Biochemist: The target is a LuxR family transcriptional regulator from Bacillota: MVQKADRAKLVQQYKEIPIEAGVYQIRNTVNGKIFLNSTFNLKSINGRVITLKLGTDNNRELQKDWNELGEQAFVFEVLEVLKKSDNPFVVPKDELKKMLDSWFDKLQPYGERGYHTLK

The starting nanobody is: QVQLVESGGGLVQTGGSLRLSCAASGRTISDYNVGWFRQAPGKEREFVSSISRITGLPFYANSVKGRFTISRDNAKNTVYLQMNSLKAEDTAVYYCAANNGLVLTNRRVEDYDYWGQGTQVTVSS

In silico complex, binder last:
């Protein structure tokens, strides 16, 4: 049972973590497959871990490997943090998309290399 | 450099609980990934739990899942390991460790740059 003081402490911890956008990967250390994604809030990776633990992740192949191999088989890594810009014409959404596209080009996480489908 | 001091170890009976503390000085603990490792006599240091600096996401070794909880108190500059339902095989020296890298799932000894001195946990029947 979480007491009022314990809840307040947890909320304070989350408020003190800066919100940063960026690109991250999930790597299956058994077969080398990569899942690649971007987010405007890197803390949202926590939500991805929760869906994988619950068995409800939208990526069927990643969820299958997670269920079979377990959490310990996977490494989560932030590949790049989106740098804040003073330029008023820079649109953060577009910059994050460019960053993600660049990482897709580098890592090619399709087929045996990853959990994404090339279309 | 960050300096880490563990405390809260001791003797406890099987089924009991202990809370370990890893107090940081010299640097702010929230700037670091923090992990707990343990070493029983004659064995290699093994991963117990970690908390990532970027997300606050905790990770656990399979042997402690459901029994141990890692948490961070930034106001006290301290990371805790709450250990419940203790077993004889949990007997070890427990170490906290830190790094400031971008990997969130730091499960290996070589992932960490800074180490505390350790605190003894002994679980008896």
């Amino acid at each position: 049972m979480v007491q009022k003081a314990d809840r307040a402490k947890l909320v304070q911890q989350y408020k003190e973590i800066p919100i940063e956008a960026g690109v991250y990967q999930i790597r299956n250390t058994v077969n080398g497959k990569i899942f690649l994604n971007s987010t405007f809030n890197l803390k949202s990776i926590n939500g991805r871990v929760i869906t994988l633990k619950l068995g409800t992740d939208n990526n069927r192949e990643l969820q299958k490997d997670w269920n079979e191999l377990g959490e310990q088989a996977f490494v989560f890594e932030v590949l790049e943090v989106l740098k804040k810009s003073d330029n008023p014409f820079v649109v953060p959404k577009d910059e994050l998309k460019k960053m993600l596209d660049s990482w897709f080009d580098k890592l090619q996480p399709y087929g045996e290399r990853g959990y994404h489908t090339l279309k | 450099q960050v300096q880490l001091v563990e405390s809260g170890g001791g003797l406890v009976q099987t089924g009991g609980s202990l809370r370990l503390s890893c107090a940081a000085s010299g640097r702010t603990i929230s700037d670091y990934n923090v992990g707990w490792f343990r070493q029983a006599p004659g064995k290699e240091r093994e991963f117990v739990s970690s908390i990532s600096r970027i997300t606050g996401l905790p990770f656990y070794a399979n042997s402690v899942k459901g029994r141990f909880t890692i948490s961070r108190d930034n106001a006290k500059n301290t990371v805790y390991l709450q250990m419940n339902s203790l077993k004889a095989e949990d007997t070890a020296v427990y170490y906290c460790a830190a790094n400031n890298g971008l990997v969130l799932t730091n499960r290996r000894v070589e992932d960490y740059d800074y180490w505390g001195q350790g605190t003894q946990v002994t679980v008896s029947s």

Structural biologist: Every structure and binding outcome here is predicted rather than measured.

Biochemist: Numbering each chain sequentially, what does Thr55Val in the binder's CDR2 do?

Structural biologist: It is predicted to weaken binding. Thr55 rests against target Lys43 and hydrogen-bonds to target Asn46 through backbone and side chain. Valine lacks the hydroxyl, which may matter here, but the variant cannot be placed reliably.

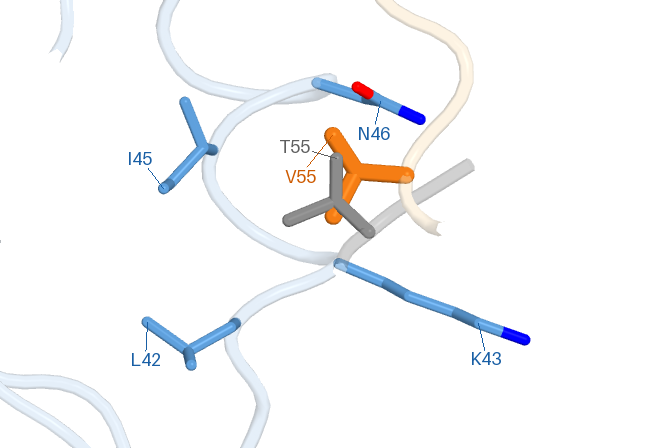
Thr55Val, with the old side chain gray, the new one orange, and target Leu42, Lys43, Ile45 and Asn46 blue. Throughout, dashed lines are the polar contacts of just the one model drawn; only those that persist from model to model count as bonds in the text.

Biochemist: What about Val103Ile and Leu104Ala in CDR3?

Structural biologist: Computed binding goes down sharply, leaving the pose uncertain. Val103 contacts target Glu77, and Leu104 sits against target Ile45 and Phe76. Alanine probably leaves that hydrophobic patch uncovered, though either mutation could be responsible.

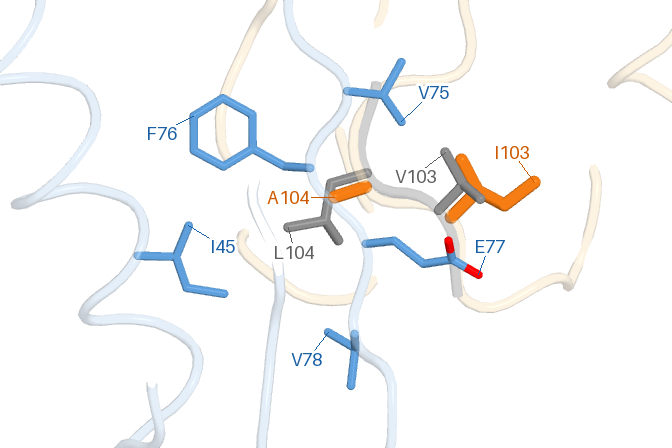
Leu104Ala and Val103Ile on the earlier pose, near target Ile45, Phe76 and Glu77.

Biochemist: And Leu57Ser with Phe59Ile in CDR2?

Structural biologist: That ranks far better and becomes the parent sequence. Leu57 lay against target Asn46 and Val49, whereas the small, polar serine hydrogen-bonds to that asparagine. Phe59 only grazed target Glu71, and isoleucine has no lasting contact. Binder Thr55 gains packing with target Asn46, and binder Leu104 with target Glu77, while binder Tyr60 loses its backbone bond to target Gln72. Neither mutation can be credited alone.

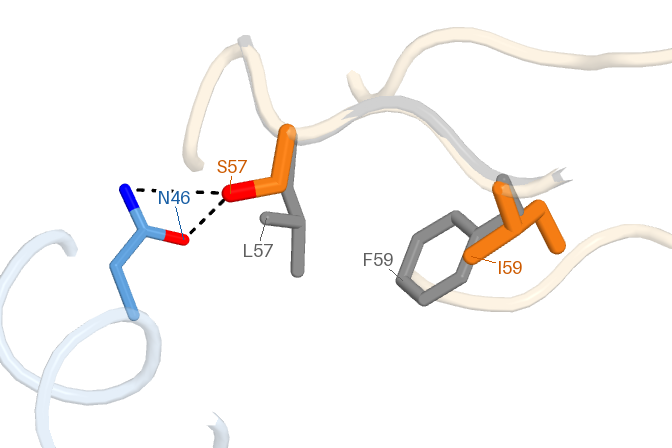
Leu57Ser and Phe59Ile with target Asn46, the old binder overlaid on the new pose.

Biochemist: How do Asp31Asn, Leu104Phe and Asp113Asn fare?

Structural biologist: Predicted affinity decreases greatly, and no dependable pose emerges. Neither Asp31 in CDR1 nor Asp113 in CDR3 steadily touches the target, but Leu104 fits against target Ile45, Phe76 and Glu77. An aromatic ring may be too bulky there, although the charge changes could contribute.

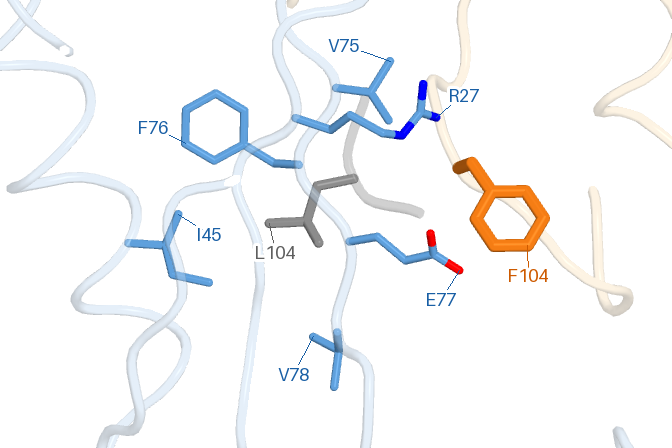
Leu104Phe on the earlier pose, near target Ile45, Phe76 and Glu77.

Biochemist: What does Tyr32Ala in CDR1 do?

Structural biologist: It ranks far worse. Tyr32 merely brushes target Lys15, and alanine makes no stable contact. Elsewhere, the salt bridge from framework Lys65 to target Glu71 disappears, as does binder Leu104's contact with target Glu77. Direct contact explains little, so perhaps the ring supports the binder's loops.

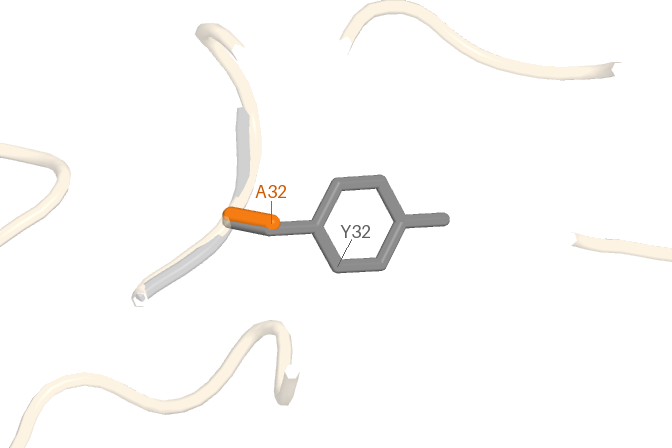
Tyr32Ala, the old binder overlaid on the new pose, with no target residue close enough to draw.

Biochemist: And Thr55Val with Val109Pro?

Structural biologist: This is expected to be a much weaker binder, with no trustworthy pose. It gives up the hydroxyl that bonds to target Asn46. Val109 has no steady partner on the target, but proline could distort CDR3.

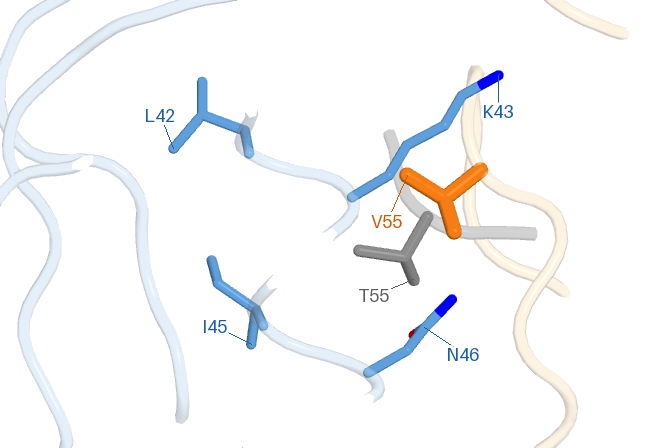
Thr55Val on the earlier pose, beside target Leu42, Lys43, Ile45 and Asn46.

Biochemist: What about Thr55Val alone in this parent sequence?

Structural biologist: Computed binding goes down steeply. Valine nestles against target Ile45 and Asn46, but threonine's hydrogen bonds to the latter are gone. Binder Lys65 and Leu104 also lose target Glu71 and Glu77, respectively. In this loop sequence, packing apparently cannot replace those bonds.

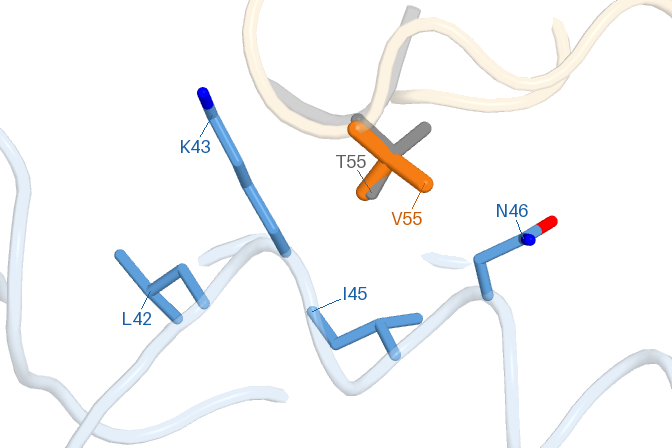
Thr55Val among target Leu42, Lys43, Ile45 and Asn46.

Biochemist: And Gly56Asp, next door?

Structural biologist: Predicted affinity is about unchanged, so the parent sequence stays. Glycine has no regular contact, while aspartate forms a salt bridge with target Lys43. The bridge from binder Lys65 to target Glu71 is lost, possibly cancelling the benefit.

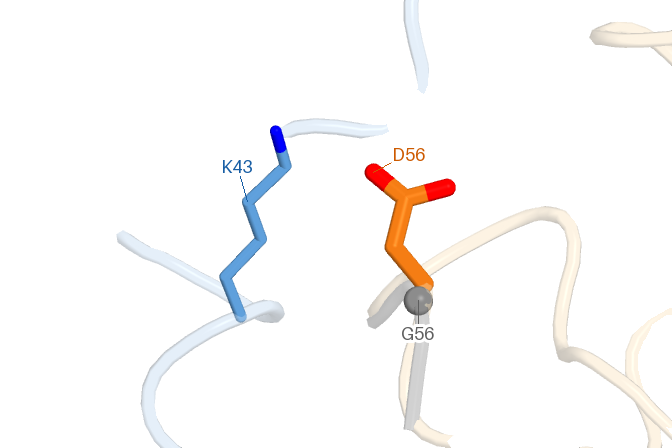
Gly56Asp beside target Lys43.

Biochemist: How does the round with Ser57Gln, Val103Asn and Thr105Tyr go?

Structural biologist: It ranks far worse, and its placement is uncertain. In the parent sequence, Ser57 bonds to target Asn46, Val103 lies against target Glu77, and CDR3's Thr105 touches target Phe76 and hydrogen-bonds to its backbone. Tyrosine may be too large for that close fit, but the effects cannot be separated.

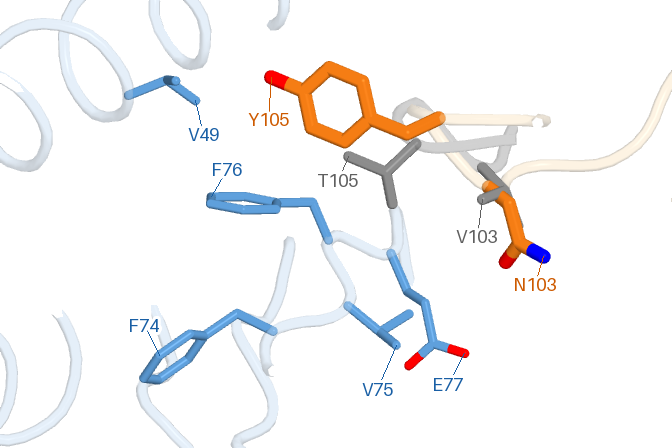
Thr105Tyr and Val103Asn near target Val75, Phe76 and Glu77.

Biochemist: What about Ser57Ile, Val103Asp and Asp113Asn?

Structural biologist: Together they are predicted to weaken binding greatly, with no reliable pose. Isoleucine cannot make serine's side-chain bond to target Asn46, and aspartate at 103 would put a negative charge beside target Glu77, a plausible repulsion. Binder Asp113 has no lasting contact to lose.

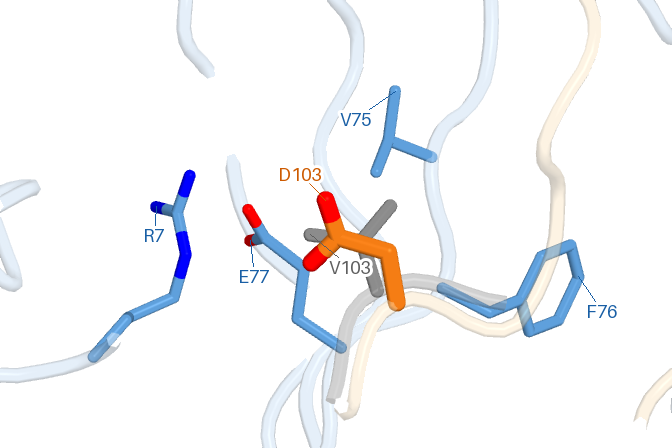
Val103Asp near target Arg7, Val75, Phe76 and Glu77.

Biochemist: And Ile54Leu in CDR2 with Arg107Pro in CDR3?

Structural biologist: Predicted affinity decreases sharply, and the pose is unresolved. Ile54 touches target Ile19 and Val78. Arg107 lies along target Gln72 and hydrogen-bonds to the backbone of target Glu71 and Phe74. Proline cannot donate those bonds, making it the likelier cause.

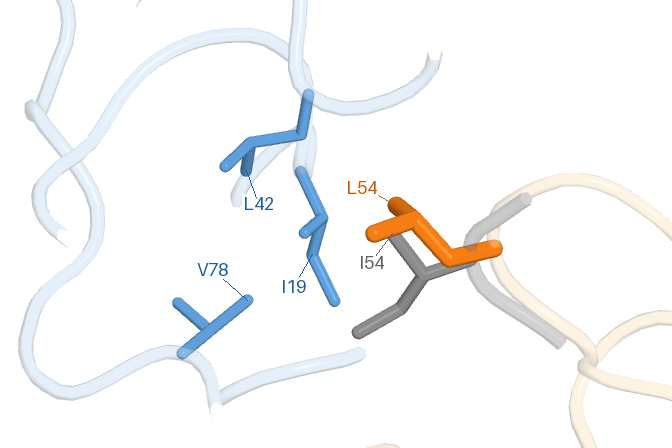
Ile54Leu on the earlier pose, with target Ile19, Leu42 and Val78.

Biochemist: What happens with Thr55Val, Gly56Asp and Ser57Leu together?

Structural biologist: Computed binding goes up, and this becomes the parent sequence. Val55 lacks the hydroxyl but keeps the backbone bond to target Asn46 and settles against target Leu42 and Lys43. Leu57 trades serine's hydrogen bond for hydrophobic contact with target Val49, while Asp56 only skims target Lys43 and Asn46. Binder Leu104 exchanges target Glu77 for Val78. Since valine alone ranked worse, its value seems to depend on its neighbours.

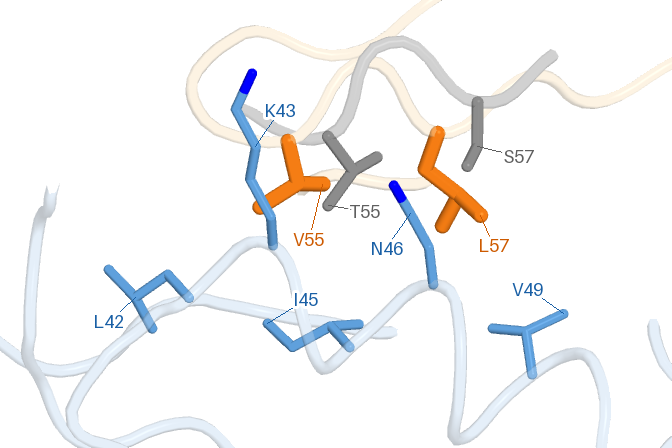
Thr55Val and Ser57Leu with target Leu42, Lys43, Asn46 and Val49.

Biochemist: How about Leu102Val in CDR3?

Structural biologist: It is expected to be a far weaker binder. The backbone pairing with target Val78 survives, but the side chain leaves that residue for target Glu77, and binder Val103 picks up target Val75. Valine seems too short to preserve leucine's hydrophobic contact.

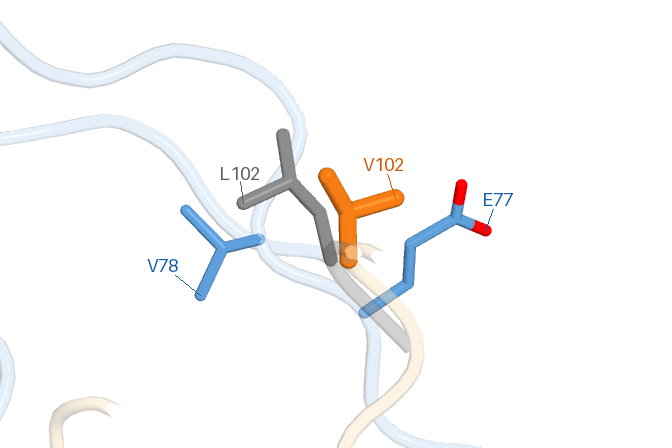
Leu102Val beside target Glu77 and Val78.

Biochemist: And Leu102Gly with Thr105Tyr?

Structural biologist: That ranks far worse, without a convincing pose. Glycine removes the side chain covering target Val78 and may loosen the paired backbone, while tyrosine probably disrupts threonine's bond to target Phe76. Either could explain it.

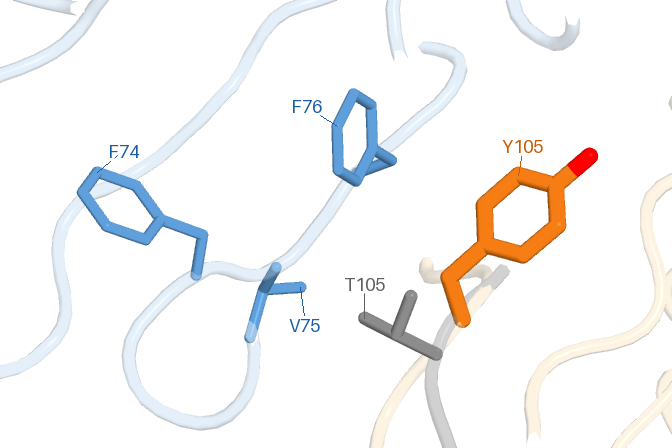
Thr105Tyr near target Phe74, Val75 and Phe76.

Biochemist: What do Leu57Gln, Leu102Ile and Leu104Ser do?

Structural biologist: Computed binding goes down a long way, and the binder shifts. Residue 57 leaves target Val49 to bond with target Glu71 and touch Phe76, and residue 102 moves from target Val78 to Val81. Ser104 loses leucine's packing and its backbone pairing with target Phe76, only grazing target Glu77 and Val78. Binder Val55 loses its earlier partners too. New contacts, including a salt bridge from binder Arg53 to target Glu20, apparently cannot compensate.

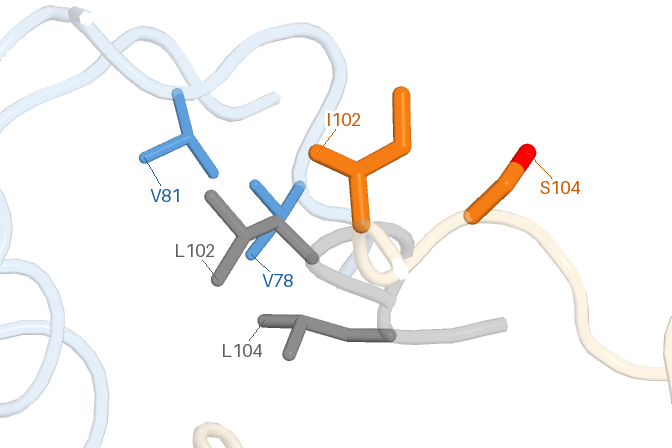
Leu104Ser and Leu102Ile near target Val78 and Val81, the old binder overlaid on the new pose.

Biochemist: And Ile54Leu by itself?

Structural biologist: It is predicted to strengthen binding and is kept. Isoleucine touches target Leu42 and Val78, whereas leucine retains only Val78, so the contacts do not explain the gain. The result does point further toward proline as the problem in the earlier pairing.

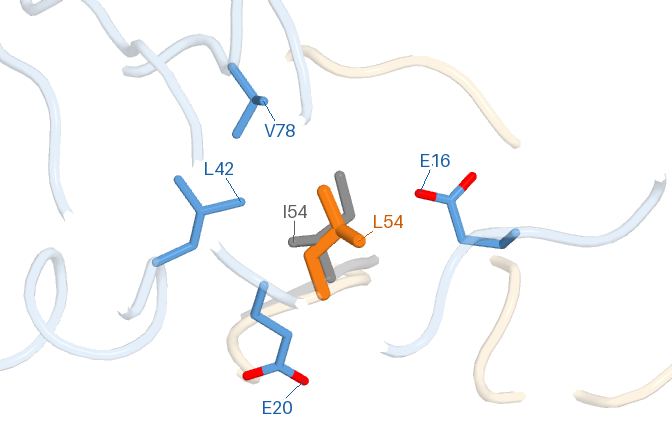
Ile54Leu with target Glu16, Glu20, Leu42 and Val78.

Biochemist: Which design is best overall?

Structural biologist: The one carrying Ile54Leu, Thr55Val, Gly56Asp and Phe59Ile, with Leu57 restored. It ranks far better than the start and has a confidently predicted interface: QVQLVESGGGLVQTGGSLRLSCAASGRTISDYNVGWFRQAPGKEREFVSSISRLVDLPIYANSVKGRFTISRDNAKNTVYLQMNSLKAEDTAVYYCAANNGLVLTNRRVEDYDYWGQGTQVTVSS

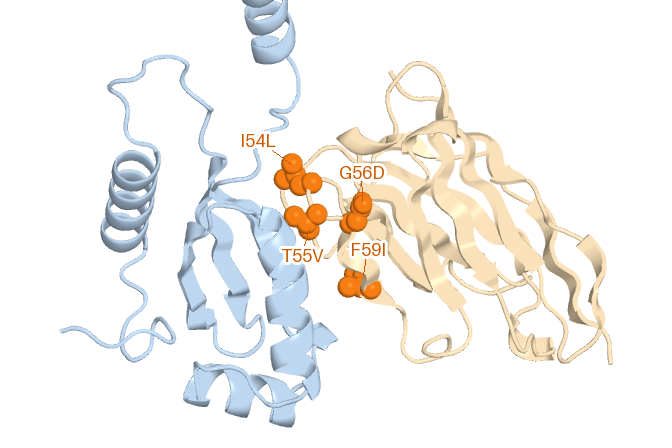
The final complex, target pale blue and binder pale orange, with side chains that differ from the start as orange spheres.

Biochemist: So what does this target want from a binder?

Structural biologist: The predictions favor a CDR3 that pairs its backbone with the target strand at Phe76 and Val78, with leucines at binder positions 102 and 104 covering the hydrophobic patch of target Ile45, Phe76 and Val78. Alongside, binder Val103 meets target Glu77, while binder Thr105 and Arg107 hydrogen-bond to the target backbone. Framework Lys65 supplies a positive charge for target Glu71.

In CDR2, they favor hydrophobic side chains: Leu54 against target Val78, Val55 against target Leu42 and Lys43, and Leu57 against target Asn46 and Val49. Val55 is favored only together with Asp56 and Leu57, where it keeps its backbone bond to target Asn46. In the other settings tried, threonine ranks better.

They argue against shortening binder Leu102 or stripping the ring from binder Tyr32. Less certainly, because these mutations came in groups, they disfavor resizing Leu104, polar or acidic residues at 103, tyrosine at 105 and proline at 107.